A tryptophan sits on a surface loop of the target, a SinR family protein, with a histidine two positions along and a pair of helical lysines nearby. The binder modelled against this site is a 116-residue nanobody, numbered sequentially along its chain rather than by an antibody scheme. Every structure and binding outcome here is predicted, and none is measured.

Target sequence: MNTILIGYDLNKKGQNYETLISEIKKLGTWWHCLDSTWLIKSNATPVSILEKLKQFIDSNDELFITQIYNNSAWIGFNKECSDWLRQNL

Starting nanobody: EVKLVESGGGLVQPGGSLRLSCAASGSTSSIYDMGWYRQTPGKQRDLVADIDRSGSTIYGDSVKGRFTISRDNTKNTVYLQMNSLKPEDTAVYYCYGYKRGAPQYWGQGTQVTVSS

Computed backbone of the complex, before any changes:
């Protein structure tokens, strides 16, 4: 089970945003301790996730998807968010 | 910190119904989303249903039309009405909650078994 980062900038708020979030929640269990970034647990590839999610964004929106690993660093999160990262990266 | 306790699981025949409940306690102010995932052995947890504070719902494709999620914000409780149950609905059902700035909080799970 891999940890996948999904980051986005949505330039026209509200239009496709609710549908995009719904589809992200369907990908697996998730971590959402940042406003525009989700970490999910999934065996799907970043390319396959992009193909699914791109249907729900506009041409002005940005979407970045990558697998992440234990070579990571973070600061400023509460204990619960940090513990999740320690256990899942 | 949020504690979630599920109830209502059990054994039911195909075509039957069950109603699950999940009560949240602890630091429950600002719980934004609540809902249910389910897990069969060897698989990851899959979304069953999600409901936000406004009452907006999301359903997994395999349960849409048969399951109904509802929420009582005054009791910090979420309910899952499961109708027309099938053997493939057999799983451990986990309640979850989400507060902004936290990972998903999980209950201990309740077993639902659909068998004749």

The tryptophan is the target's W30, and the nanobody surrounds it with framework Y37 and CDR3 residues Y96, Y98 and Q104. The nanobody's D33 and D50 form salt bridges with target K25, and its D61 with target K26. All replacements are in the nanobody, and each mutant is built from and compared with the current lead, initially the starting sequence.

I58L + Y98M gives a much poorer predicted binder. In the lead, CDR2's I58 rests against target S22, while Y98 lies against target W30 and H32 and hydrogen bonds to the histidine. Methionine has neither ring nor hydroxyl, which may matter, but the mutant has no reliable pose to inspect.

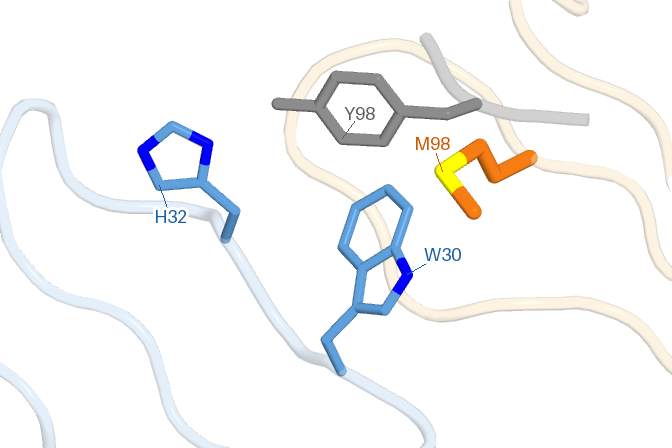
Y98M beside target W30 and H32, with the old side chain gray, the new one orange and target residues blue. Only one of the repeated predictions is pictured each time, with dashes for its possible hydrogen bonds; the description keeps to bonds found in a majority of the models.

With I58F + A102W + Q104F, predicted affinity decreases sharply. Q104 touches target W30 and hydrogen bonds to its backbone, whereas A102, also in CDR3, only grazes the target. The new rings remove that bond and may crowd the interface, though the binding mode is too uncertain to tell.

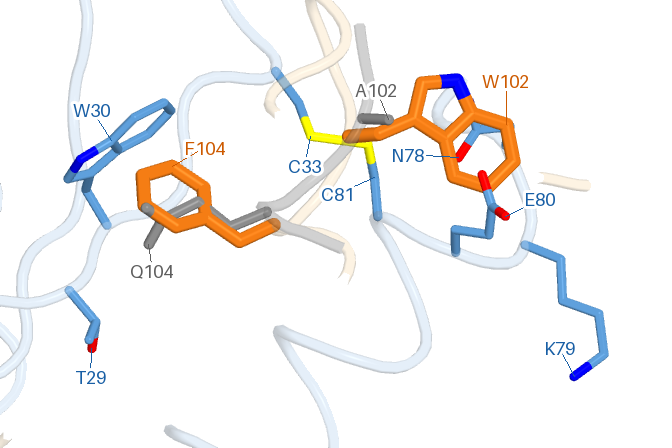
A102W and Q104F laid onto the lead's pose, near target T29, W30, C33, N78 and E80.

The predicted effect of D33P + I58F + Y98W is strongly negative, and no dependable complex emerges. Proline in CDR1 gives up D33's salt bridge to target K25 and constrains the backbone. With positions 58 and 98 also enlarged, no single replacement can be blamed.

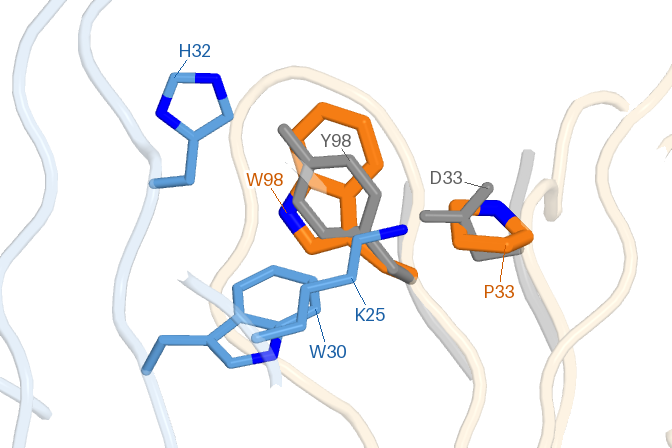
Y98W and D33P with target K25, W30 and H32.

Y96F + Y98F is predicted to be harmful. Both tyrosines contact target W30, and each loses only its hydroxyl, which costs position 98 its side-chain hydrogen bonding to target H32. The pose becomes uncertain, suggesting that a plain benzene ring is insufficient at one or both positions.

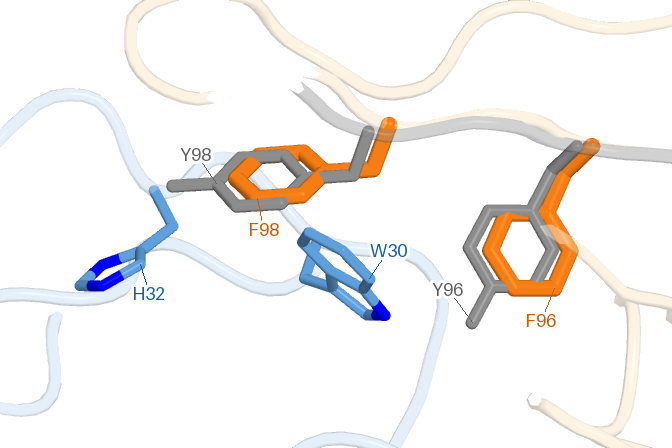
Y98F and Y96F next to target W30 and H32.

Predicted affinity decreases steeply for I58H + A102Y + P103Y, which cannot be placed with confidence. The lead's P103 nestles against target E80, C81 and W84. Tyrosine there may be too large or may loosen CDR3, although the other two rings could also contribute.

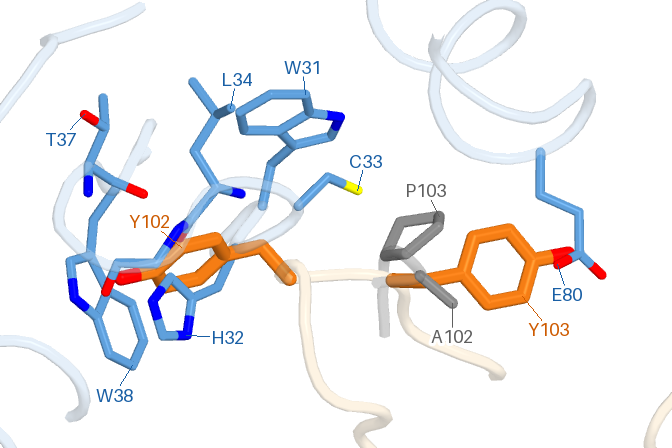
P103Y and A102Y laid onto the lead's pose, with target residues including W31, H32, C33 and E80.

D33W + Y59D + R100D is a far poorer predicted binder, with no trustworthy pose. It removes two salt bridges, from D33 to target K25 and from CDR3's R100 to target D35, and the new D100 could repel its former partner. Y59 in CDR2 had only brushed target K26.

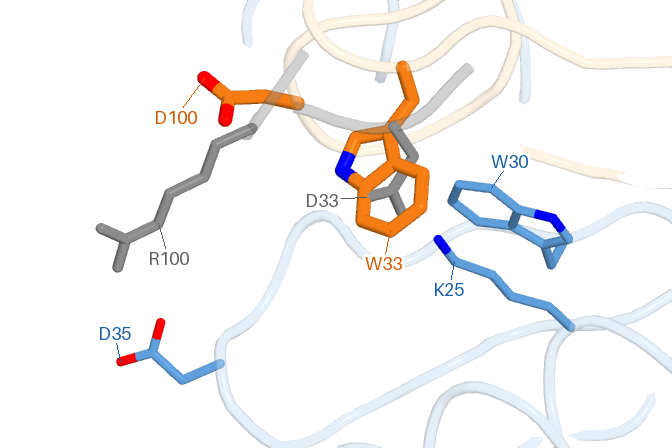
D33W and R100D with target K25, W30 and D35.

For I58S + Y98W, predicted affinity increases, and this mutant becomes the current lead. S58 hydrogen bonds to target S22, a polar match that isoleucine cannot offer. W98 stays against target W30 and H32, and its broader ring may make up for losing tyrosine's hydrogen bonds. Y98W also appeared with D33P + I58F, so that loss probably came from its companions.

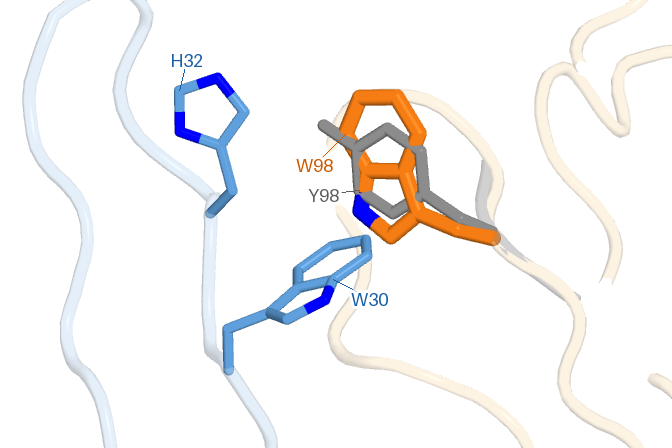
Y98W against target W30 and H32.

D52S + Y59W + A102Y is a better predicted binder and takes over as the current lead. In CDR2, serine removes a negative charge close to target E18, while W59 skims target K26 as lightly as tyrosine did. Y102 reaches target N78 and E80, and S58 settles closer against target S22. Less repulsion and more contact are both plausible causes.

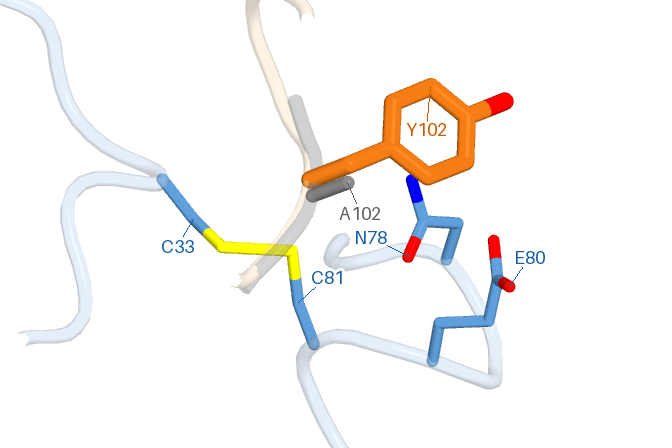
A102Y among target C33, N78, E80 and C81.

D33G + W98F is predicted to be very harmful. Glycine cannot pair with target K25, and phenylalanine offers target W30 and H32 a smaller ring with no polar group. No credible pose remains, as in the earlier mutants that lost D33 or carried F98.

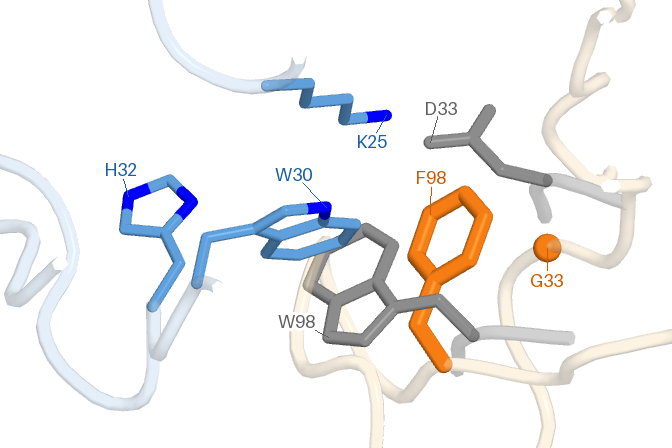
W98F and D33G with target K25, W30 and H32.

R100Y + Y105A is predicted to be harmless but brings no gain, so the current lead stays. By now R100 has no persistent target contact, and tyrosine finds none either. Alanine gives up Y105's hydrogen bond and packing with target E80, so this CDR3 contact appears dispensable.

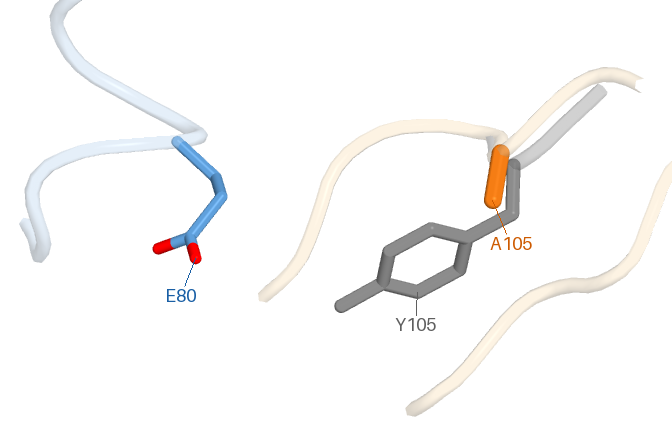
Y105A near target E80.

The predicted effect of S56H + W98D is large and negative, leaving the pose unresolved. CDR2's S56 only grazes target E18, whereas W98 covers target W30 and H32. Trading that ring for a small, charged side chain is the likelier cause.

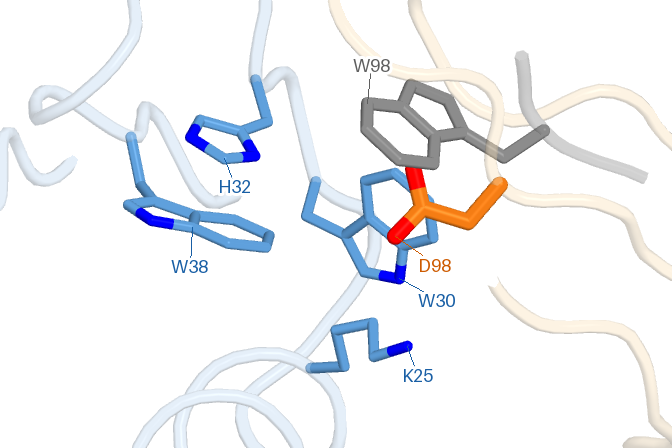
W98D with target K25, W30, H32 and W38.

S54D + Q104M has a positive predicted effect and becomes the current lead. Methionine gives up glutamine's hydrogen bond but lies against both target T29 and W30, while the nanobody's Y37 loses its contact with T29. A flexible, nonpolar chain plausibly suits that surface. In CDR2, S54 had no lasting contact, and D54 puts a like charge near target E18, which does not explain a gain.

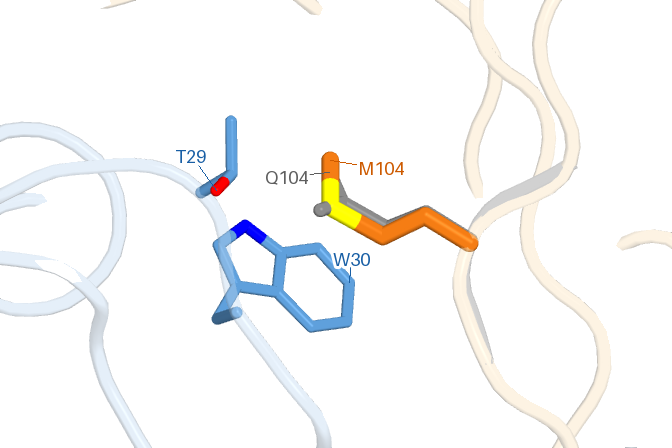
Q104M beside target T29 and W30.

Predicted affinity is about unchanged with S56A + Y102F + Y105I, and the current lead is kept. F102 retains the contacts with target N78 and E80, suggesting that the ring matters more than the hydroxyl. I105 lets go of target E80, and A56 loses a hydrogen bond that S56 now makes to target E18. The nanobody's D54 also no longer sits near E18, which could offset these losses.

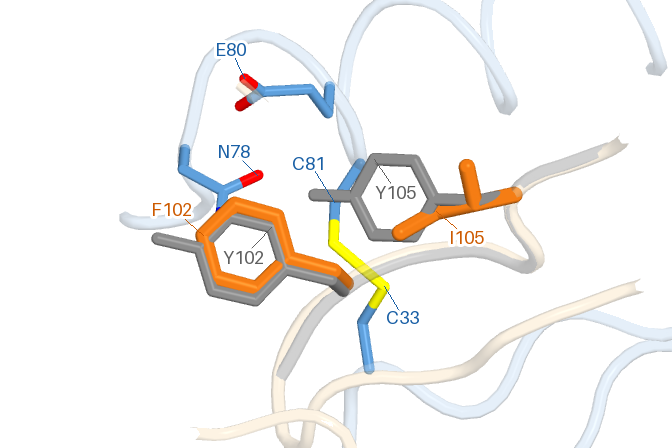
Y102F and Y105I with target C33, N78, E80 and C81.

S56G + P103F makes a much poorer predicted binder, without a convincing pose. Glycine drops the hydrogen bond to target E18, but so did alanine at little apparent cost. Suspicion falls more on phenylalanine, which may not fit where proline meets target E80, C81 and W84.

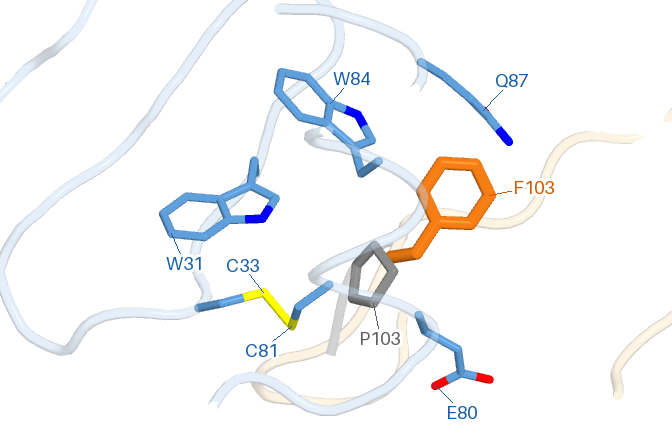
P103F with target W31, C33, E80, C81, W84 and Q87.

With G101R + Y102I, predicted affinity decreases greatly. In CDR3, R101 preserves glycine's backbone hydrogen bond to target N78, but I102 touches only target E80 and no longer N78. The nanobody's Y105 also loses hold of E80, and its D54 leaves target E18. The pattern suggests a shifted loop, which either replacement could cause.

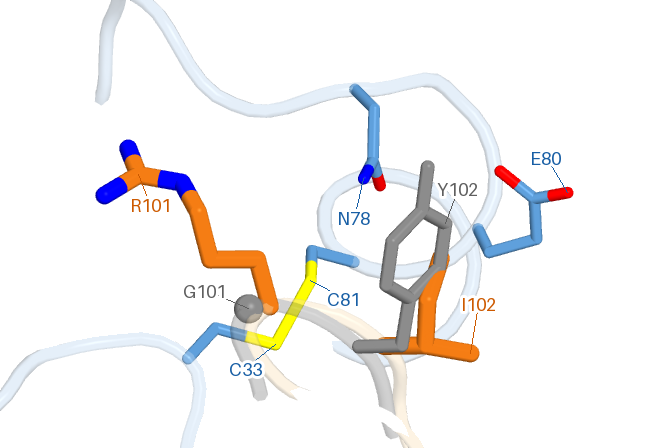
Y102I and G101R near target C33, N78, E80 and C81.

T57Y + S58L + P103F is predicted to be highly harmful, and its placement is unreliable. CDR2's T57 hardly meets target S22, but leucine removes S58's hydrogen bond to that residue. A ring also displaces P103 again, so there are at least two plausible causes.

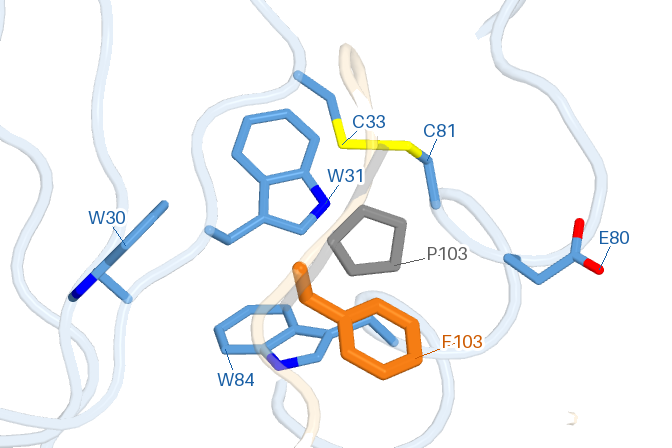
P103F with target W30, W31, C33, E80, C81 and W84.

G101V + Y105A has a strongly negative predicted effect and yields no settled pose. Losing Y105's contact with target E80 was tolerated earlier, which points to valine. Its branched side chain may crowd the site or disfavor the backbone shape that G101 adopts beside target N78.

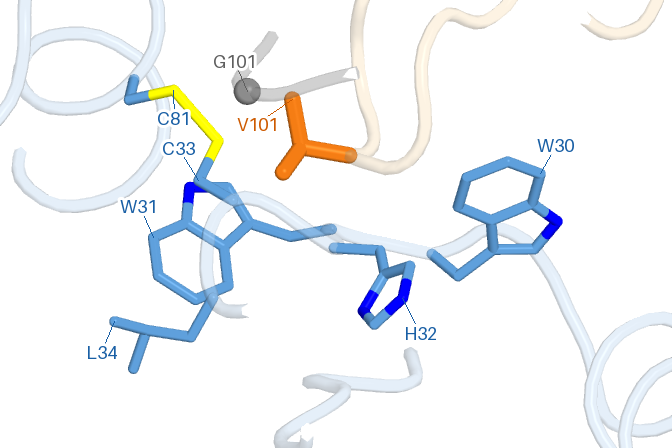
G101V laid onto the lead's pose, with target W30, W31, H32, C33, L34 and C81.

D54R + W98Y + Y102A is a poorer predicted binder. R54 removes the like charge near target E18 but finds no partner. Y98 contacts target W30 and H32 and bonds to the histidine's backbone, and the nanobody's R100 regains its salt bridge to target D35. However, A102 only brushes the surface that tyrosine covered, so the smaller side chains at 98 and 102 probably outweigh those gains.

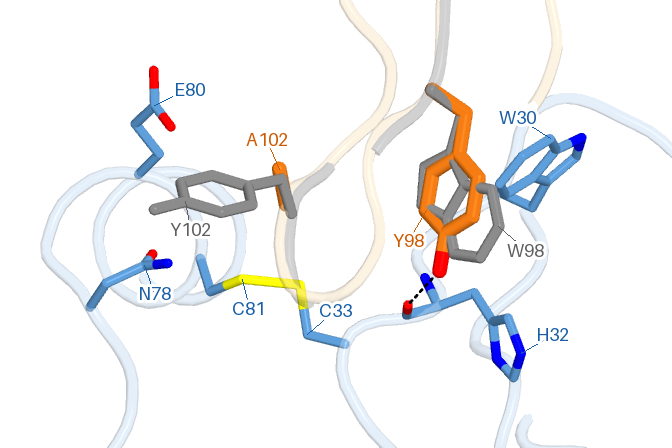
Y102A and W98Y with target W30, H32, C33, N78, E80 and C81.

The best design overall carries D52S + S54D + I58S + Y59W + Y98W + A102Y + Q104M. It is a far better predicted binder than the start, and its interface is modelled with confidence.

Final nanobody: EVKLVESGGGLVQPGGSLRLSCAASGSTSSIYDMGWYRQTPGKQRDLVADISRDGSTSWGDSVKGRFTISRDNTKNTVYLQMNSLKPEDTAVYYCYGWKRGYPMYWGQGTQVTVSS

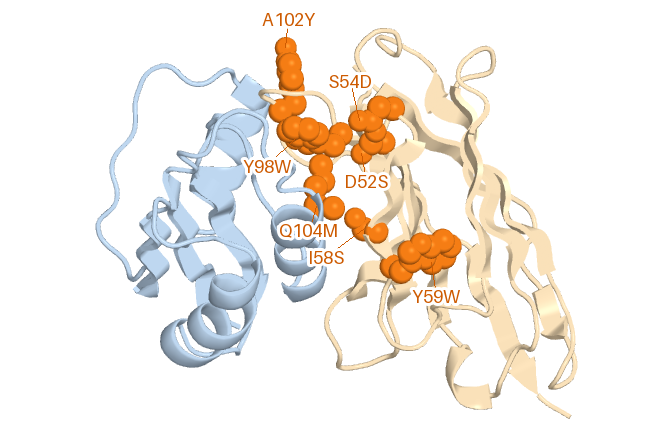
The whole final complex, with the target pale blue, the nanobody pale orange and side chains that differ from the start as orange spheres.

The predictions favor a binder that encloses target T29, W30 and H32, using tryptophan at 98, tyrosine at 96 and methionine at 104, backed by framework Y37, R45 and W106. They favor acidic side chains at 33, 50 and 61 facing target K25 and K26, and serine at 58 facing target S22. Around target N78, E80, C81 and W84, the preferred CDR3 pattern is glycine at 101, tyrosine or phenylalanine at 102 and proline at 103. Positions 100 and 105 appear more forgiving, and the evidence on charge near target E18 is mixed.

Because replacements always came in groups, these preferences are inferences. With that caution, the predictions argue against giving up D33, placing bulky side chains at 58, putting methionine, phenylalanine or aspartate at 98, enlarging G101, or swapping P103 for an aromatic residue.